# Designing a minibinder against a DNA methyltransferase

How does a small helical protein grip a surface with few charged groups to pair with? This site on the DNA (cytosine-5-)-methyltransferase of Cohnella sp. AR92 offers mostly nonpolar side chains and stretches of backbone. A binder must fit the former while satisfying any polar groups it covers. All structures and outcomes here are computed, and no affinity measurement supports them.

Target sequence, possibly one domain of the enzyme: MKALSLFSGIGGIDLACEWAGIETVAFCEREPFPQQVLKKHWPHVPIYDDVCTLTKERLEADGIGTIDLIHGGYPCQPYSLYGEREGAEDDRALWPEVCRLIETIRPSCFLV

Starting binder: QMSQEEVAKKIILGAIKYALANPSEESMQQAVEWIKEALAAMGYHNMSEKEIKKKLKKAMKEGGGNPEEVAKKFFESLKQ

Backbone model:
Amino acid sequence: MKALSLFSGIGGIDLACEWAGIETVAFCEREPFPQQVLKKHWPHVPIYDDVCTLTKERLEADGIGTIDLIHGGYPCQPYSLYGEREGAEDDRALWPEVCRLIETIRPSCFLV
Amino acid sequence: QMSQEEVAKKIILGAIKYALANPSEESMQQAVEWIKEALAAMGYHNMSEKEIKKKLKKAMKEGGGNPEEVAKKFFESLKQ
């Protein structure tokens, strides 16, 4: 089973995936420090830095064809009643991009 | 074809295998964090890390060194 990891952080869930026999074939993680941690643990796995620009076509151009699972962190709550955004935790505004990736890649399963 | 629930359970089994292979408080805490994320995908959004750790430790005691038996005991405890 091959997975695309969205909002990967330092790759915590991806390590659990390896223990489960699930191979992560691509990461999408915006922040530089988590990217450095991912590169250290998975030096041969590509890391994409923006879910908004990631496409099936980019994955294919990089030699990634089969993706059985797309997983990400649990979707964030909607914006608060006060309309505030807090720090870099803006994943809830990116839900349409996650849906686009699921609809275009058509994995066998997704956990988002 | 695996359902979301089946995949989440597979990931939880992976976390259990990790904790059993690496018996330390640090590895237990790491496995609990992974389990919490996977449980959210199964609809268990409000389970605290303390609750997860308690149920996992009980399941490990009852299931011994067999990851599949530990996972079975852990999932049974979620129905309570």

In the starting model, the binder's first helix runs from a strand region, where Q4 and V7 meet target C109 and L111, to a helical region, where Y18 and A21 meet target W19. From the binder's second helix, W34 covers target G12, I13, L15 and A16, and A41 reaches target L111.

Each trial makes one or more replacements in the binder and is compared with the parent, the best design so far.

## The paired helices

Trial 1. What happens when A15L+Y18D puts a larger nonpolar group and an acid on the first helix?

Prediction: The variant ranks far worse and is discarded. No reliable binding pose emerges. In the parent, binder Y18 rests against target W19, while A15 makes no consistent contact. Aspartate is probably a poor substitute for a ring beside tryptophan, and leucine may crowd its surroundings, but the effects cannot be separated.

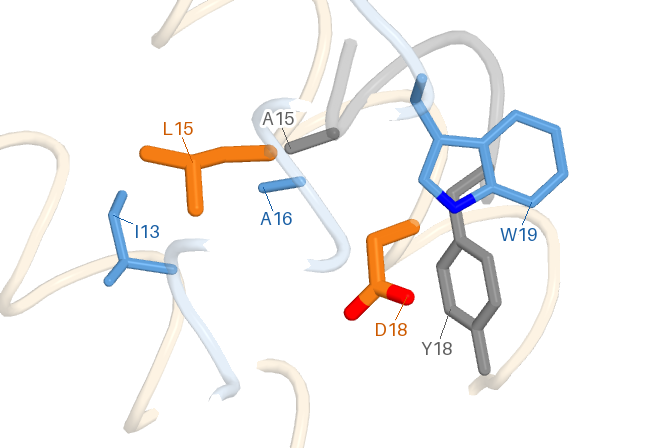
A15L+Y18D near target I13, A16 and W19, with old side chains in gray, new ones in orange and target residues in blue. Throughout, dashed lines are the polar contacts of just the one model drawn; the text follows the consensus of the predictions, so the two can differ.

Trial 2. How does M42I, a branched side chain on the second helix, compare?

Prediction: It ranks better and becomes the parent. Binder M42 has no lasting contact with the target, whereas isoleucine grazes target L111. The shorter, stiffer side chain may sit more neatly beside this nonpolar patch.

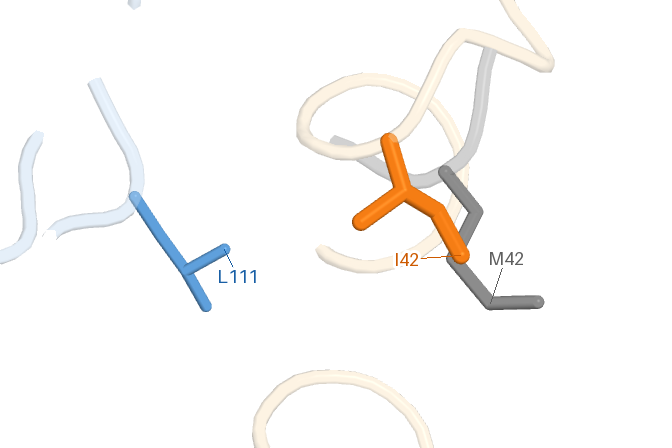
M42I beside target L111.

Trial 3. What follows when E37L trades an acid for a hydrocarbon?

Prediction: Predicted binding is much weaker, so E37 stays. The glutamate brushes target I13, but leucine loses that touch. Binder I11 also leaves target I13, while V7 gains target M1. These small shifts hardly explain the loss, though they show that a nonpolar residue need not engage a nonpolar neighbor.

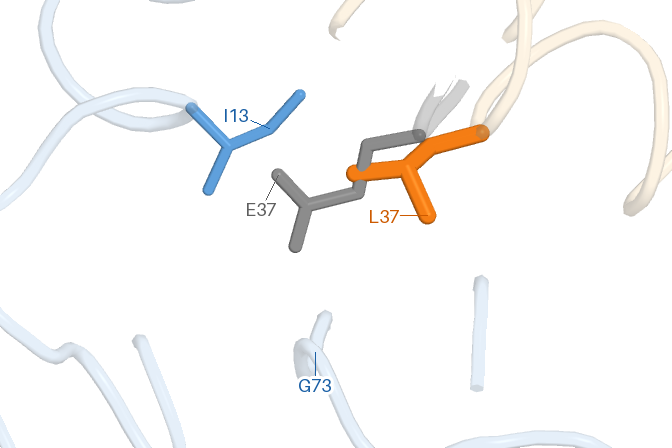
E37L with target I13 and G73.

Trial 4. What does A15R+A41G do, enlarging one alanine and shrinking another?

Prediction: The pair is computed to be highly unfavorable and is dropped. The model cannot place this binder with confidence. Glycine removes the methyl group that meets target L111 and tends to loosen helices, while arginine adds bulk and charge where binder A15 has no regular target partner. Either could be responsible.

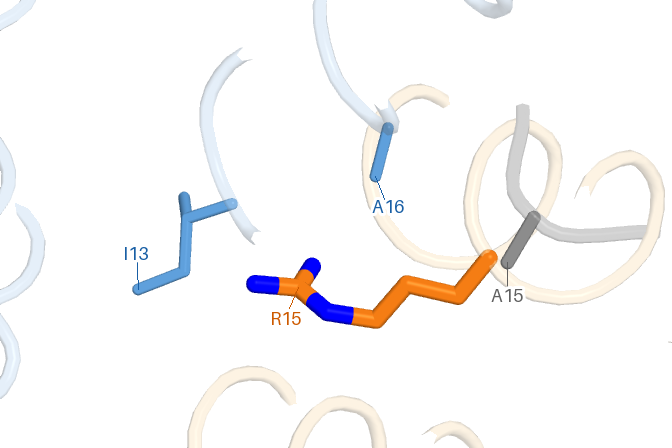
A15R near target I13 and A16.

Trial 5. And if the second helix takes A41K?

Prediction: This design is predicted to bind more tightly and is carried forward. Like alanine, binder K41 lies against target L111, but it also hydrogen-bonds to the backbone of target G72. Lysine plausibly suits the spot because it combines a hydrocarbon stem with a polar tip.

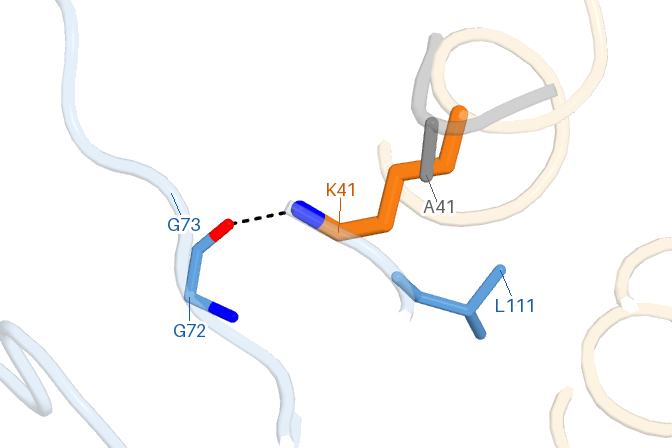
A41K with target G72, G73 and L111.

## Around the target's helix

Trial 6. How does the first helix respond to K10H?

Prediction: The variant is far inferior by the score, and K10 remains. Both lysine and histidine hydrogen-bond to the backbone of target A20 and lie against target A20 and I22, so the contacts do not explain the result. Lysine's flexibility or more dependable positive charge may matter.

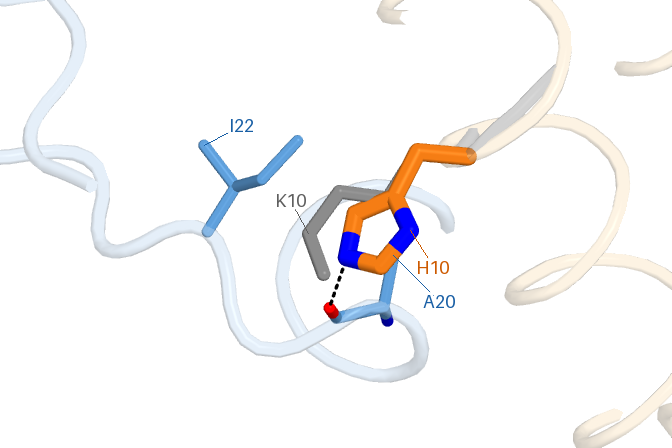
K10H beside target A20 and I22.

Trial 7. What is the effect of reversing a charge with K17E?

Prediction: It ranks much worse and is set aside. Binder K17 lies against target W19, whereas glutamate only skims target W19 and A20. Lysine's longer chain probably covers the ring better, and an aromatic face generally prefers a positive neighbor to a negative one.

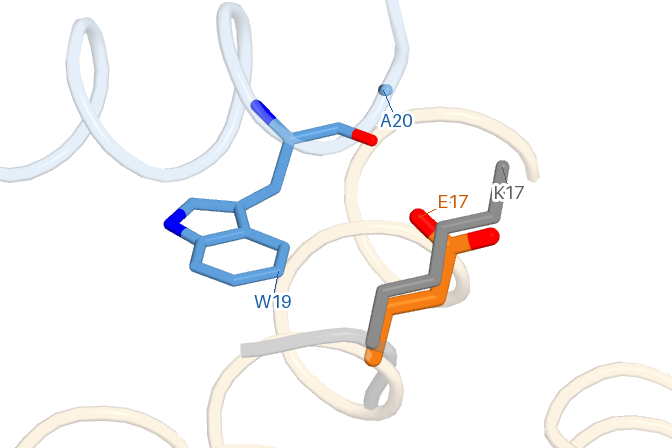
K17E beside target W19 and A20.

Trial 8. How does an aromatic ring fare in I42F?

Prediction: Predicted binding is far weaker, so the parent keeps I42. Phenylalanine loses isoleucine's light touch on target L111, although binder Q1 now meets target S108. Shape seems to count for more than size here, but so faint a contact is an incomplete explanation.

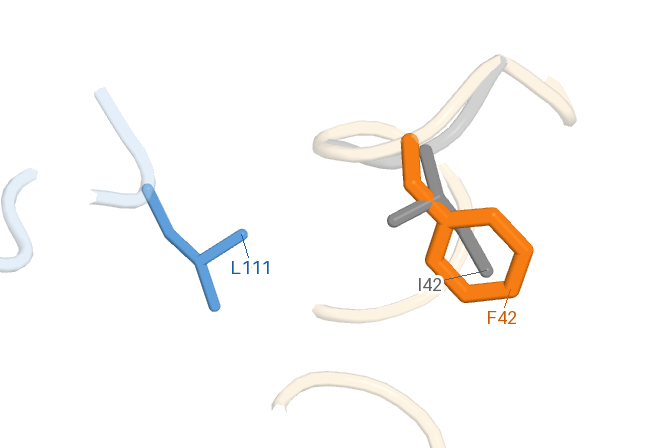
I42F near target L111.

Trial 9. What comes of A15V+K41G, which changes both helices?

Prediction: The combination is computed to be strongly unfavorable and is not kept. Binder V15 grazes target A16 just as alanine does in this parent. G41 loses the hydrogen bond to target G72 and only brushes target L111 and V112, while binder I11 shifts from target I13 to I22. Losing lysine is a likely cause, though valine may contribute.

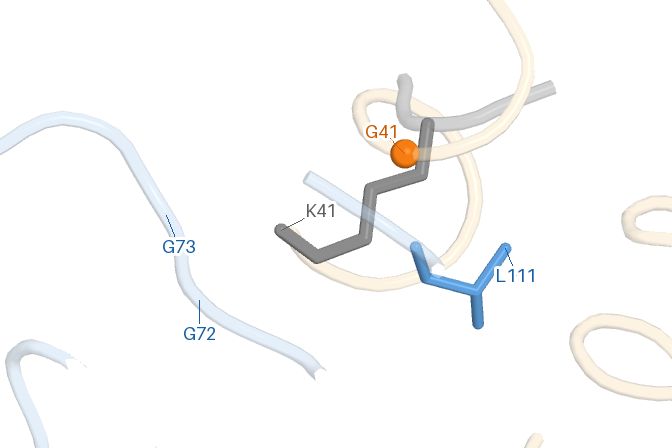
K41G with target G72, G73 and L111.

Trial 10. Where does W34F+I42L rank, with both positions still hydrophobic?

Prediction: It ranks far worse, and the parent stands. Binder F34 still covers target G12, L15 and A16, but loses tryptophan's contact with target I13 and, lacking a ring NH, its hydrogen bond to the target G12 backbone. Binder L42 no longer reaches target L111. Either loss could matter.

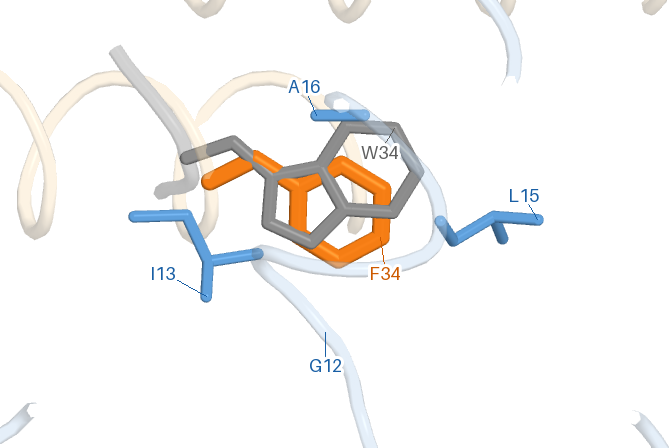
W34F with target G12, I13, L15 and A16.

## The strand patch and the wider binder

Trial 11. What happens when Q4R+Q30E charges two glutamine positions?

Prediction: The design is superior by the score and becomes the parent. Binder R4 keeps glutamine's contacts with target C109 and L111 and its hydrogen bond to the target F110 backbone. Binder position 30 stays clear of the target. Elsewhere, binder Y18 gains target L15, I11 loses target I13, and W34 loses its hydrogen bond to target G12. This mixed picture credits neither replacement alone.

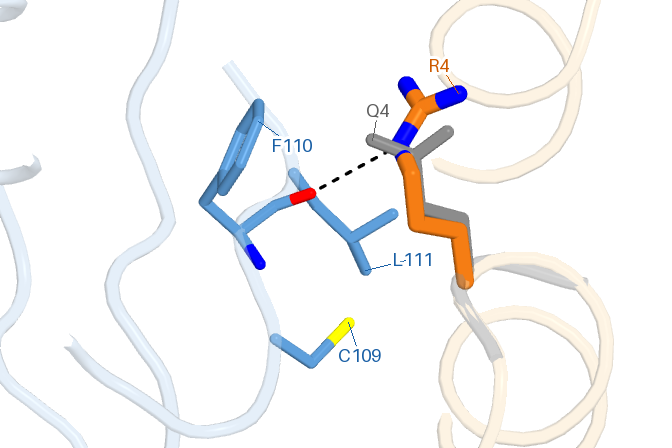
Q4R with target C109, F110 and L111.

Trial 12. What does P67A, in the fourth helix, do?

Prediction: It ranks about the same, and the parent is retained. Neither proline nor alanine here makes sustained contact with the target, which fits the unchanged outcome.

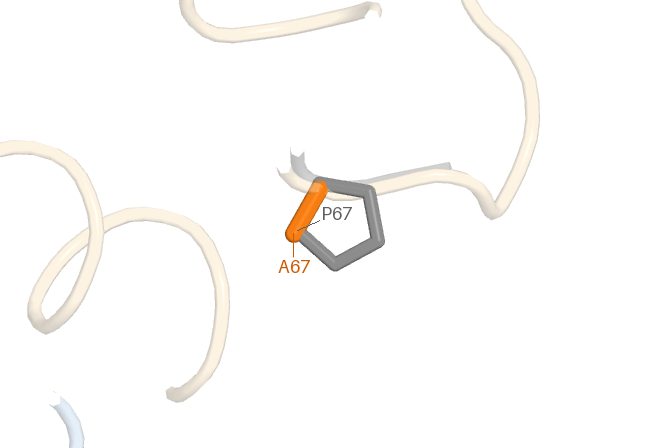
P67A, with no target residue near enough to be drawn.

Trial 13. How do two leucines, I11L+K17L, affect the first helix?

Prediction: The variant is predicted to bind far more weakly and is dropped. It yields no trustworthy pose. In the parent, binder I11 meets target C17 and K17 meets target W19. Altered branching at one position, lost reach and charge at the other, or both may unsettle the helix's fit.

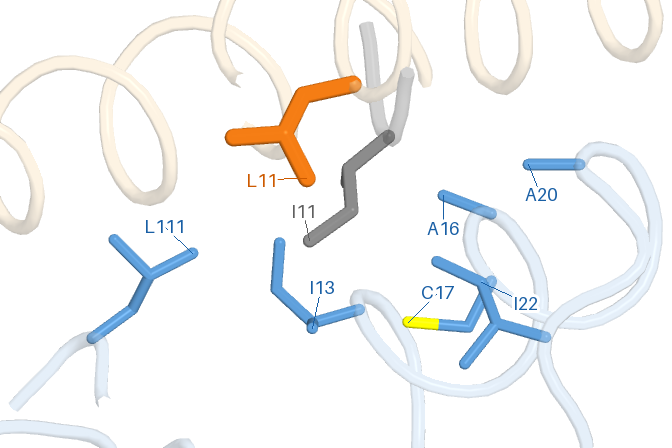
I11L, with the variant laid onto the earlier design's pose, near target I13, A16, C17, A20, I22 and L111.

## The target's helix and strand edge

Trial 14. What results from the small amide introduced by W34N?

Prediction: It ranks worse, so W34 stays. Asparagine hydrogen-bonds to the target G12 backbone and touches target G12 and I13, but gives up tryptophan's coverage of target L15 and A16. Broad nonpolar contact appears to be worth more here than that hydrogen bond.

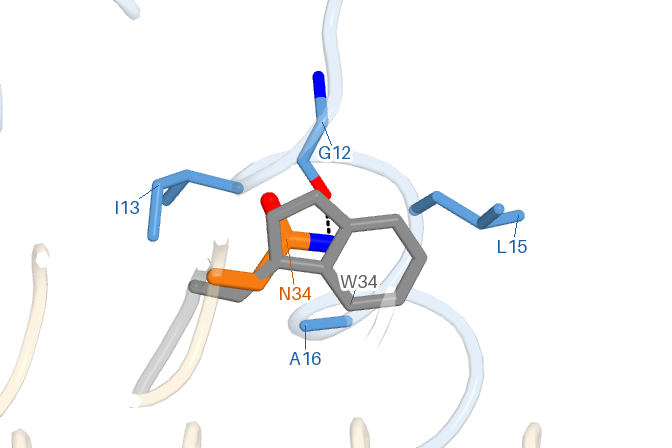
W34N with target G12, I13, L15 and A16.

Trial 15. How does Q1N+R4L, at the binder's N-terminal end, compare?

Prediction: Predicted binding is weaker, and neither replacement is kept. Binder N1 merely brushes target S108, to which Q1 hydrogen-bonds in the parent. Binder L4 keeps target L111 but loses target C109 and the backbone hydrogen bond to target F110. A strand edge probably needs a polar partner, which leucine's side chain cannot supply, though position 1 may share the cost.

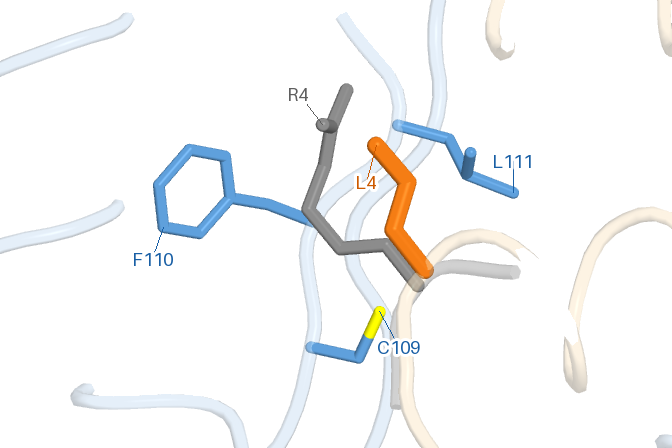
R4L with target C109, F110 and L111.

Trial 16. What about I11L+A21F, both on the first helix?

Prediction: The pair is computed to be unfavorable and is left behind. Binder position 11 still meets target C17, and position 21 still meets target W19, so the contacts offer no explanation. Both designs containing I11L fall below their parent, but neither tests it alone.

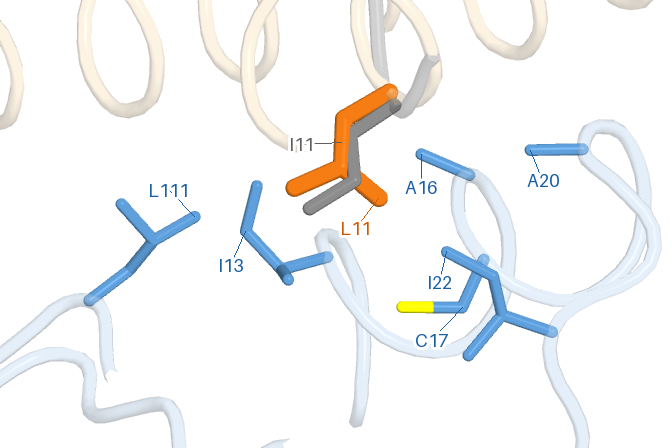
I11L near target I13, A16, C17, A20, I22 and L111.

## Around the binder's fold

Trial 17. What does exchanging basic residues with K58R do in the third helix?

Prediction: The ranking is essentially unchanged, and K58 stays. Neither side chain engages the target consistently, and the positive charge is preserved.

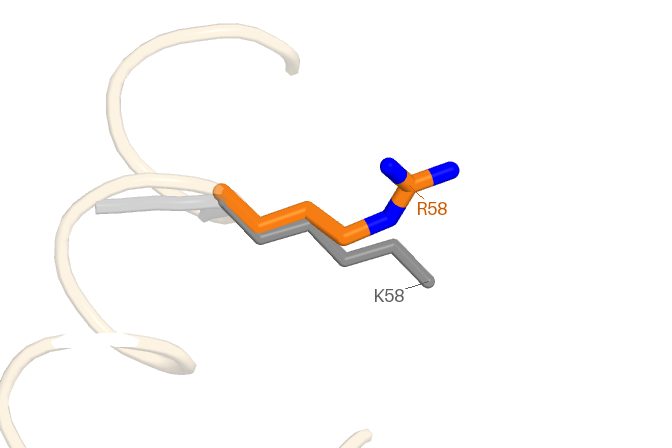
K58R, with no target residue close enough to be shown.

Trial 18. How does Q1S+A38I fare, shortening one side chain and enlarging another?

Prediction: It is predicted to bind more tightly and becomes the parent. Binder I38 settles against target I13, which alanine does not reach, and W34 regains target I13 too. Meanwhile, binder S1 gives up the hydrogen bond to target S108, and V7 loses target L111. Fuller burial of target I13 is a plausible reason for the gain, although A38I is not tested alone.

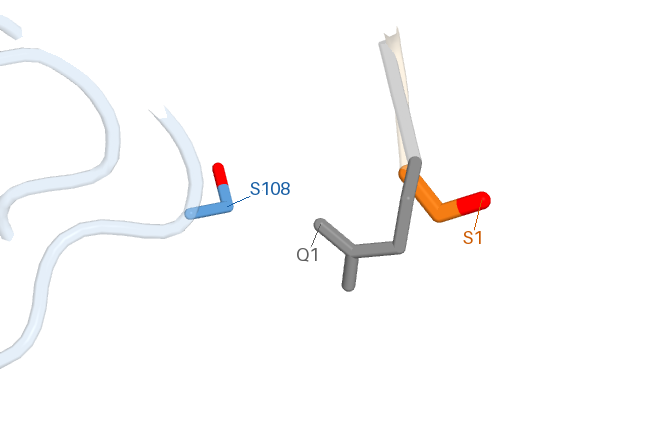
Q1S near target S108.

Trial 19. What follows from A8Q, a longer polar side chain on the first helix?

Prediction: The variant is inferior by the score, so A8 remains. Alanine lightly touches target L111, and glutamine loses that contact. A small nonpolar group may simply fit this spot better.

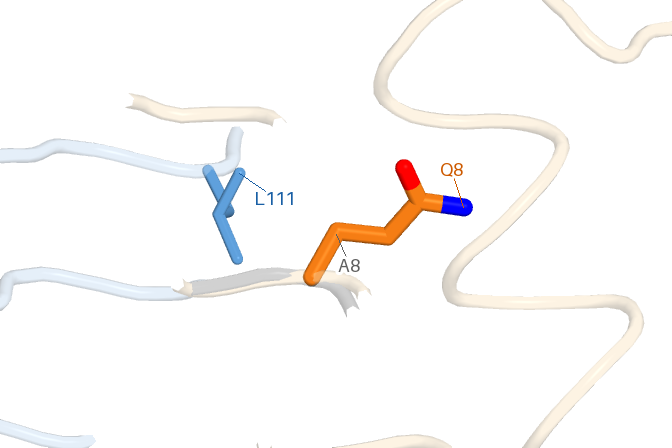
A8Q near target L111.

## What this target wants

The best design comes from trial 18 and carries Q1S+Q4R+Q30E+A38I+A41K+M42I. It ranks far better than the start, and its predicted interface is confident.

Final binder: SMSREEVAKKIILGAIKYALANPSEESMQEAVEWIKEILAKIGYHNMSEKEIKKKLKKAMKEGGGNPEEVAKKFFESLKQ

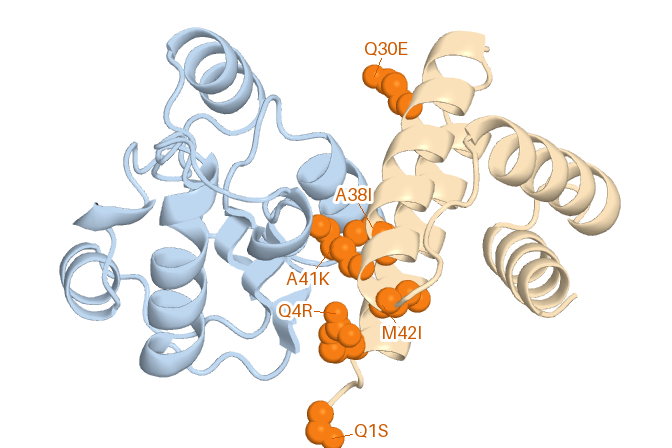
The whole final complex, with the target in pale blue, the binder in pale orange and side chains that differ from the start as orange spheres.

The predictions favor a nonpolar center bordered by long side chains with polar tips. In the center, binder W34 spreads over target G12, I13, L15 and A16, with I38 and the retained E37 also against target I13. Binder V7 meets target M1, L69 and C109, and I11 meets target C17 and I22. Around target W19, the favored arrangement is binder K17, Y18 and A21: a long basic chain, an aromatic ring and a small residue.

At the borders, the models favor side chains that both pack and reach target backbone. Binder R4 hydrogen-bonds to target F110, K10 to target A20, and K41 to target G72. Near target L111, they prefer alanine at binder position 8 and isoleucine at 42.

The predictions argue against K10H, K17E, W34N, E37L, I42F and A8Q, each tested alone. Larger residues at binder position 15, glycine at 41, leucine at 4, 11, 17 or 42, aspartate at 18 and phenylalanine at 21 or 34 are also suspect, though seen only in pairs. The replacements at binder positions 58 and 67 make little difference. Added hydrophobic bulk is favored only where it fits, and the polar tips that reach the target's backbone are best preserved.